# Variants of an antibody Fv against a ChsH2 OB-fold protein

The target was a ChsH2 C-terminal OB-fold domain-containing protein from Bacillaceae.

Target sequence: MTITAKYCNNCNYILHADKNHCASCFSDDLETKELKGLGEVYSYTKIHAAPKDYADIAPYYIVLIDLDEGLRITGRYIGESVEINQKVKVDNVDKNAYIFKALEE

Starting Fv, with its heavy (H:) and light (L:) chains each numbered sequentially: VH: QLQLQESGPGLVKPSETLTLTCTVSGGSISRGIGLFVWIRQPPGKGLEWIGHINLLGNTKYNPSLKSRVTVSVDTSKNQFSLKLNSVAATDTALYYCARVQGSDDIPVEEIWGQGTLVTVSS VL: QSALTQPASVSGSPGQSITISCTGTSSDIGGMLRFSWYQQHPGKAPELMIYWASSRPSGVSDRFSGSKSGNTASLTISGLQAEDEADYYCSSPTKKGYIVFGGGTKLTVL

Backbone model:
Amino acid sequence: MTITAKYCNNCNYILHADKNHCASCFSDDLETKELKGLGEVYSYTKIHAAPKDYADIAPYYIVLIDLDEGLRITGRYIGESVEINQKVKVDNVDKNAYIFKALEE
Amino acid sequence: QLQLQESGPGLVKPSETLTLTCTVSGGSISRGIGLFVWIRQPPGKGLEWIGHINLLGNTKYNPSLKSRVTVSVDTSKNQFSLKLNSVAATDTALYYCARVQGSDDIPVEEIWGQGTLVTVSS
Amino acid sequence: QSALTQPASVSGSPGQSITISCTGTSSDIGGMLRFSWYQQHPGKAPELMIYWASSRPSGVSDRFSGSKSGNTASLTISGLQAEDEADYYCSSPTKKGYIVFGGGTKLTVL
Repeated sequence: MTITAKYCNNCNYILHADKNHCASCFSDDLETKELKGLGEVYSYTKIHAAPKDYADIAPYYIVLIDLDEGLRITGRYIGESVEINQKVKVDNVDKNAYIFKALEE
Repeated sequence: QLQLQESGPGLVKPSETLTLTCTVSGGSISRGIGLFVWIRQPPGKGLEWIGHINLLGNTKYNPSLKSRVTVSVDTSKNQFSLKLNSVAATDTALYYCARVQGSDDIPVEEIWGQGTLVTVSS
Repeated sequence: QSALTQPASVSGSPGQSITISCTGTSSDIGGMLRFSWYQQHPGKAPELMIYWASSRPSGVSDRFSGSKSGNTASLTISGLQAEDEADYYCSSPTKKGYIVFGGGTKLTVL
């Protein structure tokens, strides 16, 4: 399982996949890249009472993950607990969100 | 908090190669979106961008230096490096390393080293 | 001879607002204008004050604001204070992917 990103051929910035222009230099010369999906937890929030469309999967964690290739991405986390700087790997995609698990020990 | 520290020789002879290393401490070099940058400032003068590298190994260099400069990254050592070949007196400067972090929806952050003076002299 | 031109110096009195300009003079700068501004006190490394023309990093006072019009970026410092006395540099990416700095502006607080 990989994470799709964009790479700016003009200034070397790495961007989220939904961008059409580089945030840094505004170039539209972007190339799609697949990232490994390995990283560390930067921040998290536990969702106890979810919106209607997510009520049957609550509680869950929303995480910001610093990927090893240098992209911070939002996702959900599967596990009983999560800690800042914890090592994680992308597991799958569900409801247009990347789902992360603890890196296998 | 991440911290950057330059290391390398303070004195280099003309025509030799200058090698500087930037060591990242307080966290992983891969933490957040990053461009890893070398900048210099000749004594009493302005800032000059030398070049940068991302964690995929892609580089860009100042056109005035591109024939002499190489920037590299070693994530296993939490370091990135500058090589400048065939130095001359005009390469005497304070050399800074920096990390530029940020993306489309994440505030941009820059962390700079304190700088290291390199003198090119016989 | 920088592709970004700044005035050599500007001055102002405490409490006033001042503006420092930065103009792209090369076709390689036009249209890309994602300017950054740096403050440098003597003996210190530069500090990022403004990025992408008008955004402030975390921890930078809202007295600092950036704007652009055409090929000219402006840094405005409101409520001028003695500690604002420093050198100020603009920078921009070019259409060829490299970064340029302006020549710097010395701000004096009188």

All complexes were modelled, so structures and binding outcomes alike were predictions rather than measurements.

## Variant 1: L:R34->K

With L:R34->K in place, the Fv was predicted to bind more loosely than the starting design. The CDR-L1 arginine had only grazed target A23 and S24, yet the lysine variant could not be docked reliably. Since both residues are positive, arginine's reach or its flat guanidinium group may have mattered beyond charge. The starting sequence remained the working design.

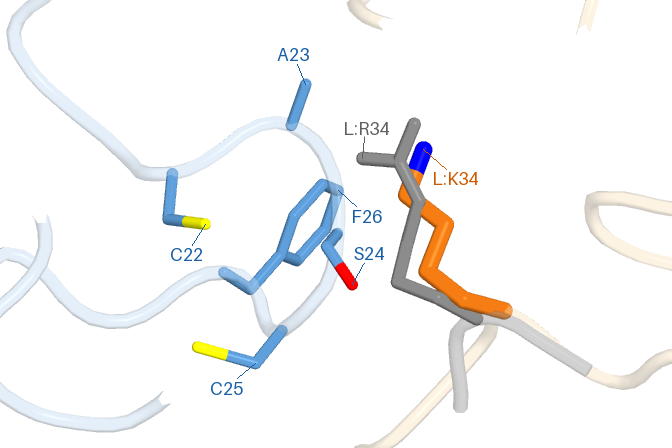
L:R34->K beside target C22 to F26, with the old side chain gray, the new one orange and target residues blue. Only one of the repeated predictions is pictured each time, with dashes for its possible hydrogen bonds; only those that persist from model to model count as bonds in the text.

## Variant 2: H:G34->S

After H:G34->S, the binder showed a loss in predicted affinity, and glycine stayed. This CDR-H1 residue had made no consistent target contact, and the variant had no dependable pose, so contacts did not explain the loss. The loop may have needed glycine's small size or backbone freedom.

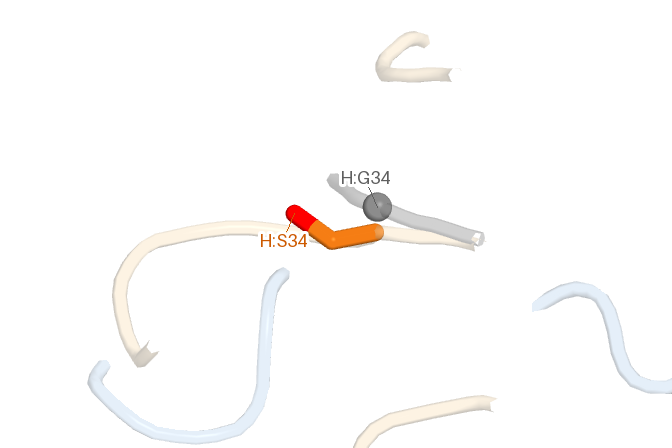
H:G34->S, laid onto the earlier pose, with no target residue near enough to draw.

## Variant 3: H:L56->N and H:S103->I

Applied to the working design, H:L56->N and H:S103->I strongly disfavored predicted binding and were discarded. H:L56 in CDR-H2 had brushed target I14, while H:S103 in CDR-H3 had no regular partner. The variant found no convincing placement. Either a polar amide beside I14 or a branched side chain in CDR-H3 could have been responsible.

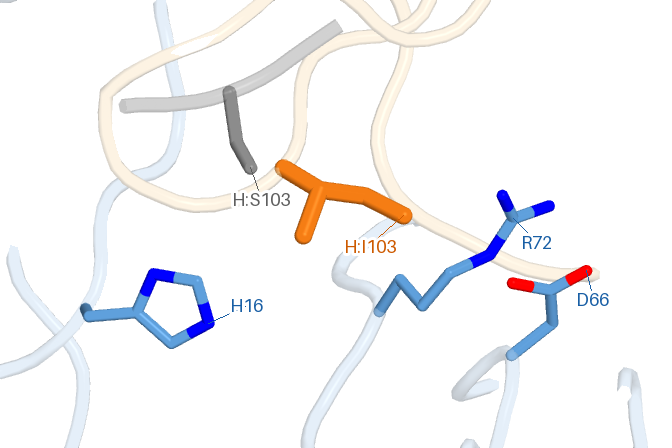
H:S103->I, laid onto the earlier pose, near target H16, D66 and R72.

## Variant 4: H:N58->L

Once H:N58->L was introduced, the Fv was predicted to bind more loosely, so asparagine was retained. This CDR-H2 residue had rested against target Y7, whereas the leucine variant's pose was uncertain. Although leucine can pack well on aromatic rings, this site apparently preferred the flat, polar amide.

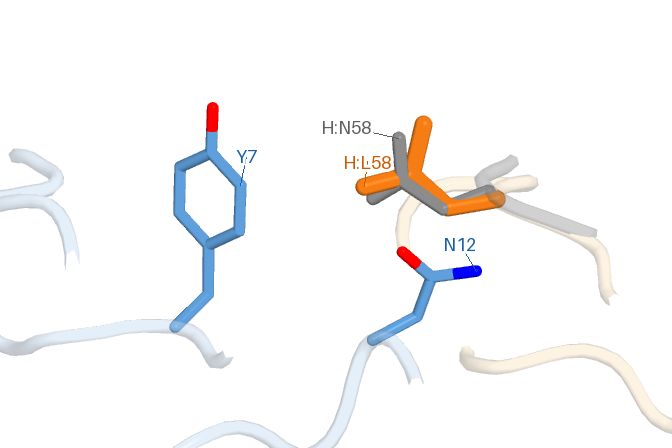
H:N58->L beside target Y7 and N12.

## Variant 5: H:K60->N and H:V100->L

After H:K60->N and H:V100->L, the binder gained predicted affinity, and both changes entered the working design. In CDR-H2, asparagine preserved lysine's hydrogen bond to the backbone of target N10 but gave up the packing against that residue. In CDR-H3, leucine just reached target Y13, where valine had made no lasting contact. Elsewhere, H:I33 stopped packing against target G70.

A shorter donor may have formed the bond at less cost in flexibility, or leucine may have filled space near Y13. Neither change was tested alone.

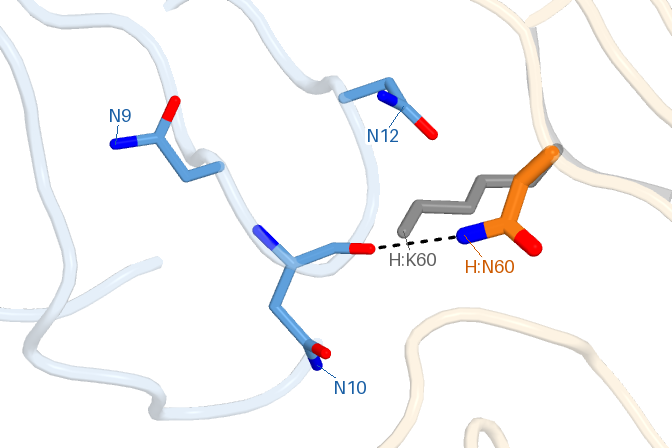
H:K60->N beside target N9, N10 and N12.

## Variant 6: H:G102->R

H:G102->R strongly favored predicted binding and was carried forward. The CDR-H3 glycine had scarcely met target Y13, whereas arginine lay against both Y13 and S24. H:D105 also gained a salt bridge with target K19, and the H:G32 backbone formed hydrogen bonds to target D66 and the backbone of target L71. A bond from the L:K95 backbone to target N10 was lost.

The long side chain probably filled a gap between the target's strand and loop, helping neighboring parts of the Fv settle.

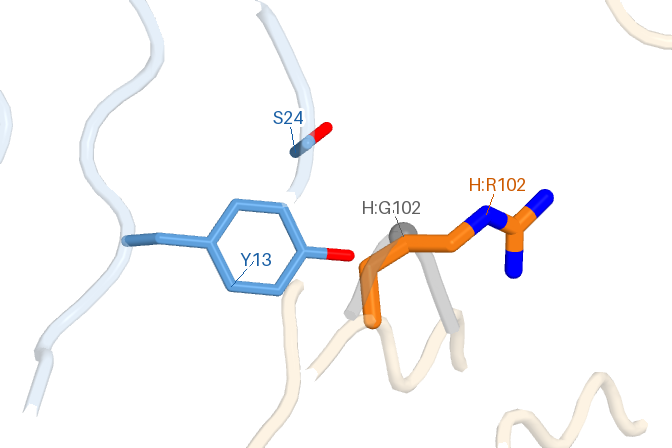
H:G102->R beside target Y13 and S24.

## Variant 7: H:R31->Y

With H:R31->Y, the Fv was predicted to bind far more loosely, and the change was dropped. The CDR-H1 arginine had sat near target R72, so removing a like charge might have seemed helpful. Instead, no reliable pose emerged. That contact did not explain the result, although nearby acidic residues such as target D66 may have outweighed the repulsion.

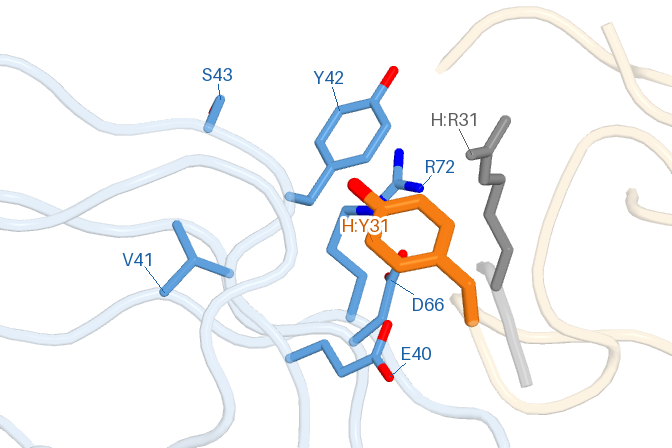
H:R31->Y, laid onto the earlier pose, near target E40, Y42, D66 and R72.

## Variant 8: H:R102->N and L:R34->G

After H:R102->N and L:R34->G, the binder showed a large loss in predicted affinity, so both arginines stayed. H:R102 had packed against target Y13 and S24, but asparagine only grazed A23. In the working design, L:R34 hydrogen-bonded to the backbone of target A23 and lay along S24, C25 and F26. Glycine held none of these contacts, and the Fv took a different pose. Shortening both side chains probably released this target loop, though their shares could not be separated.

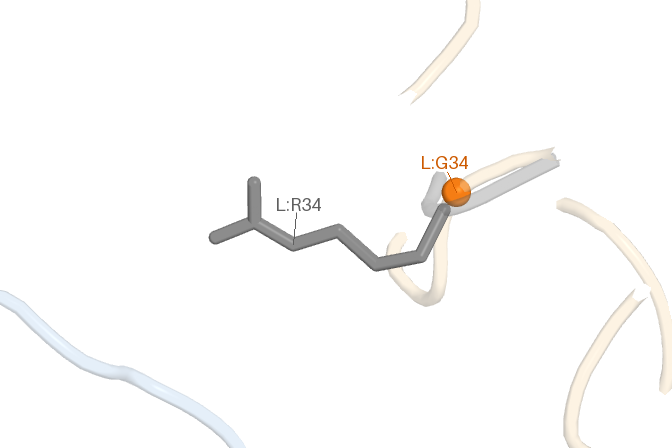
L:R34->G, with the earlier binder laid onto the new pose and no target residue near enough to draw.

## Variant 9: H:R31->Y and H:H52->M

Applied together, H:R31->Y and H:H52->M strongly disfavored predicted binding, and neither was kept. H:H52 in CDR-H2 had hydrogen-bonded to target N12 and the C11 backbone while packing against N12. Methionine is poorly suited to such bonds, and the variant could not be placed with confidence. However, replacing H:R31 near target R72 had already caused a large loss alone, so methionine's own cost remained unknown.

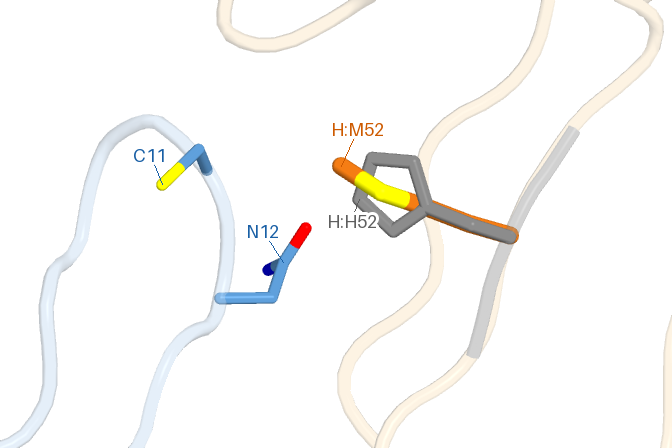
H:H52->M, laid onto the earlier pose, beside target C11 and N12.

## Variant 10: H:G34->Q

Once H:G34->Q was made, the Fv was expected to bind more loosely, and glycine again stayed. Glycine had lightly touched target Y13, and glutamine added only a glancing contact with G70. With serine also unfavorable, this position seemed to tolerate side chains poorly, perhaps because of loop geometry.

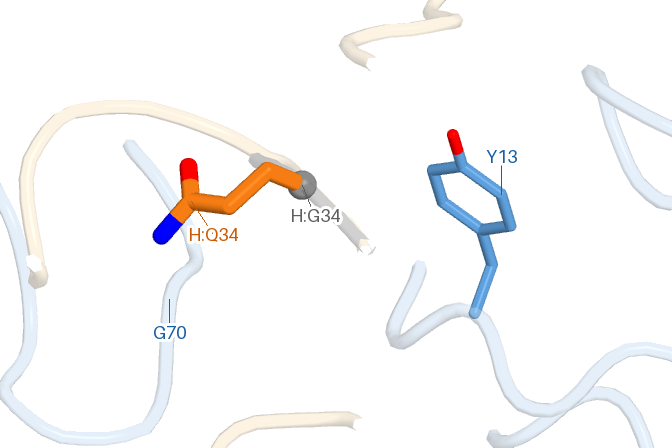
H:G34->Q beside target Y13 and G70.

## Variant 11: H:I33->T and H:L56->H

After H:I33->T and H:L56->H, predicted affinity fell sharply, and the pair was set aside. In the working design, H:I33 leaned on target Y13 and L71, and H:L56 on target I14 and E69. The variant had no trustworthy pose. Both changes made hydrophobic side chains more polar, which may have weakened packing, but the loss could not be assigned to either.

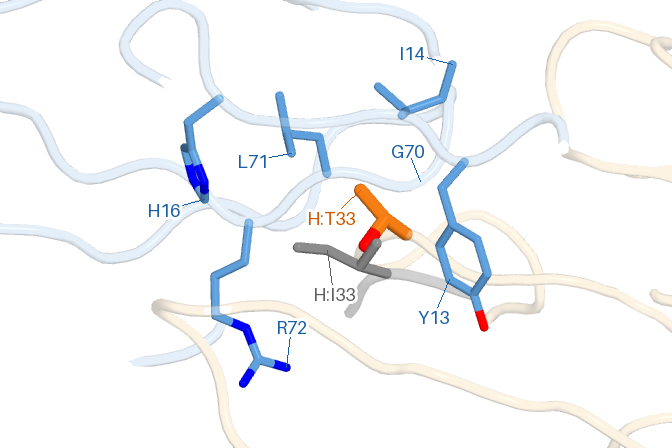
H:I33->T, laid onto the earlier pose, near target Y13, I14, G70 and L71.

## Variant 12: H:I33->G

H:I33->G favored predicted binding and joined the working design. Isoleucine's packing against target Y13 and L71 gave way to a faint contact with G70. Meanwhile, H:R31 came to rest on target D66, and H:R102 gained packing against A23 and a hydrogen bond from its backbone to Y13. The backbone bonds from H:G32 to target L71 and from H:L100 to target Y13 disappeared, as did H:H52's packing on N12.

This mixed exchange did not clearly explain the gain. Glycine may have let CDR-H1 relax and seated the two arginines better.

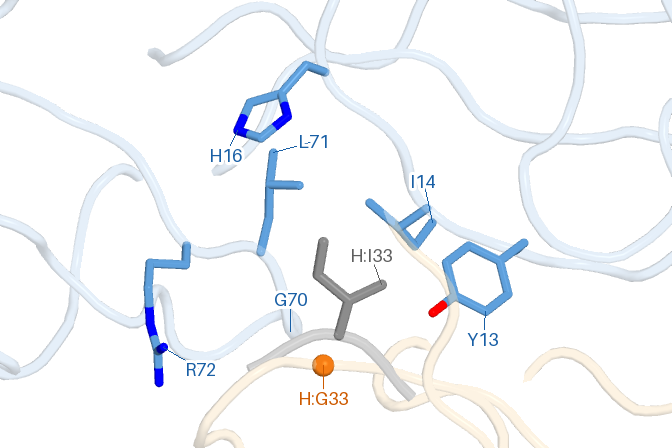
H:I33->G near target Y13, I14, G70 and L71.

## Variant 13: H:N58->K

With H:N58->K, the Fv was predicted to bind much more loosely, so the change was rejected. Asparagine had fitted against target Y7 and N12, while lysine merely skimmed N12. A new hydrogen bond from H:N60 to N12 did not compensate. Together with the leucine variant, this suggested that the site suited a compact, neutral, polar side chain.

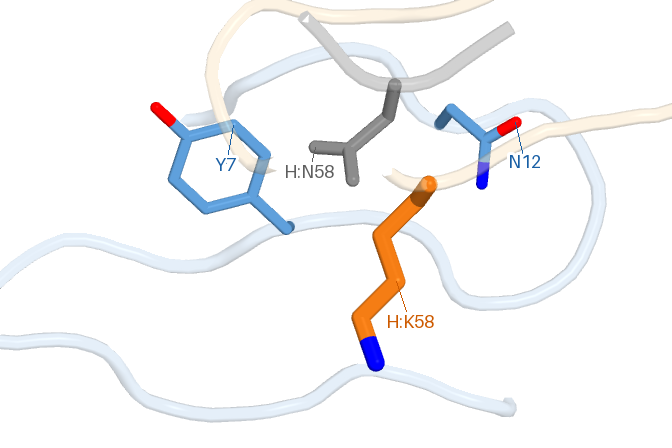
H:N58->K beside target Y7 and N12.

## Variant 14: H:R102->G and L:R34->Y

After H:R102->G and L:R34->Y, the binder suffered a large loss in computed affinity, leaving the working design unchanged. Glycine lost H:R102's backbone bond to target Y13 and its packing against A23 and S24. In the variant's altered pose, L:Y34 met target H21, whereas arginine had covered S24, C25 and F26. The two arginines again appeared to position the Fv, although undoing the favorable H:G102->R might alone have explained the loss.

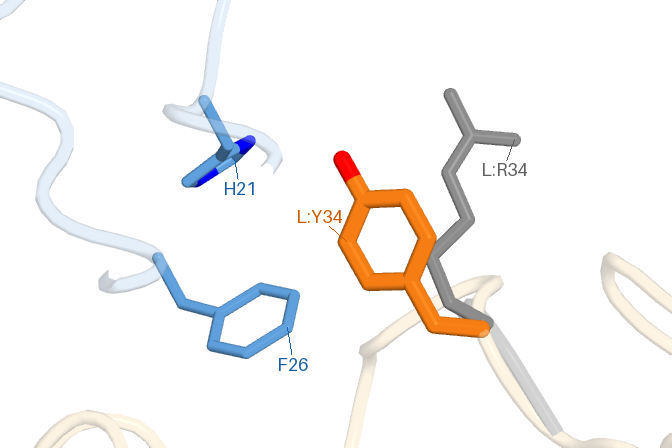
L:R34->Y near target H21 and F26, with the earlier binder laid onto the new pose.

## Variant 15: H:L56->F

Applied to the working design, H:L56->F strongly disfavored predicted binding, and leucine stayed. Leucine had packed against target K33 and E69. Phenylalanine kept E69 but exchanged K33 for I14 and L35, while H:R102 lost its packing on target A23. The rigid ring may have nudged the Fv out of its best fit despite finding hydrophobic partners.

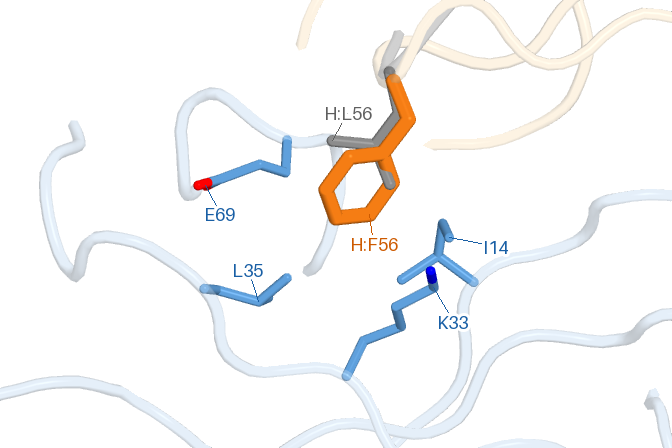
H:L56->F among target I14, K33, L35 and E69.

## Variant 16: L:W52->Q

Once L:W52->Q was introduced, the Fv was predicted to bind about as before, and tryptophan was retained. Glutamine preserved this CDR-L2 position's hydrogen bond to the backbone of target A23, although packing against A23 was lost both here and at H:R102. The hydrogen-bond donor therefore seemed more relevant than the aromatic ring.

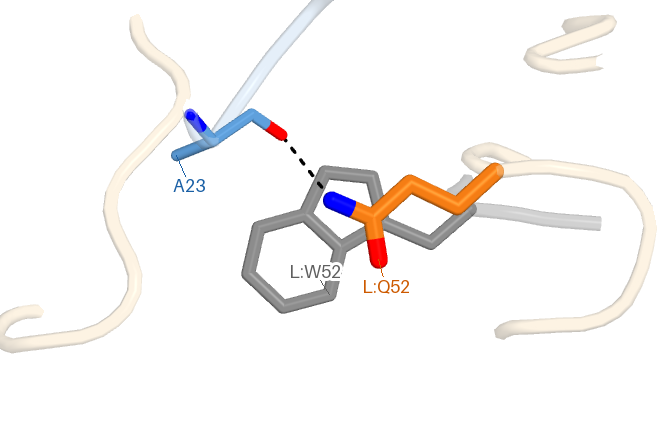
L:W52->Q beside target A23.

## The design with H:I33->G, H:K60->N, H:V100->L and H:G102->R

The best design combined these four changes. It was predicted to bind far better than the starting Fv, and its interface was modelled with confidence.

Final sequence: VH: QLQLQESGPGLVKPSETLTLTCTVSGGSISRGGGLFVWIRQPPGKGLEWIGHINLLGNTNYNPSLKSRVTVSVDTSKNQFSLKLNSVAATDTALYYCARLQRSDDIPVEEIWGQGTLVTVSS VL: QSALTQPASVSGSPGQSITISCTGTSSDIGGMLRFSWYQQHPGKAPELMIYWASSRPSGVSDRFSGSKSGNTASLTISGLQAEDEADYYCSSPTKKGYIVFGGGTKLTVL

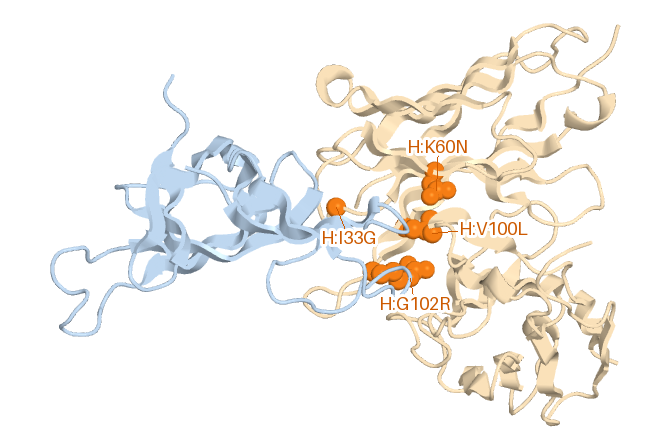
The whole final complex, with the target pale blue, the binder pale orange and the changed side chains as orange spheres.

## What the predictions favored

The predictions favored long side chains against the target loop from A23 to F26. Arginine at H:102 gave the largest gain from a single change, and arginine at L:34 outperformed lysine. At L:52, either tryptophan or glutamine supplied the hydrogen bond to A23.

Around target Y7 and N10 to N12, the favored design used compact polar residues: H:H52, H:N54, H:N58 and H:N60. Of these, only H:N58 was tested alone. Leucine at H:56 suited target K33 and E69, arginine at H:31 suited D66 despite nearby R72, and the acidic H:D105, never varied, paired with K19. Glycine was preferred at both H:33 and H:34.

The models argued against replacing H:R102 and L:R34 together, placing tyrosine at H:31 or phenylalanine at H:56, putting leucine or lysine at H:58, and adding a side chain at H:34.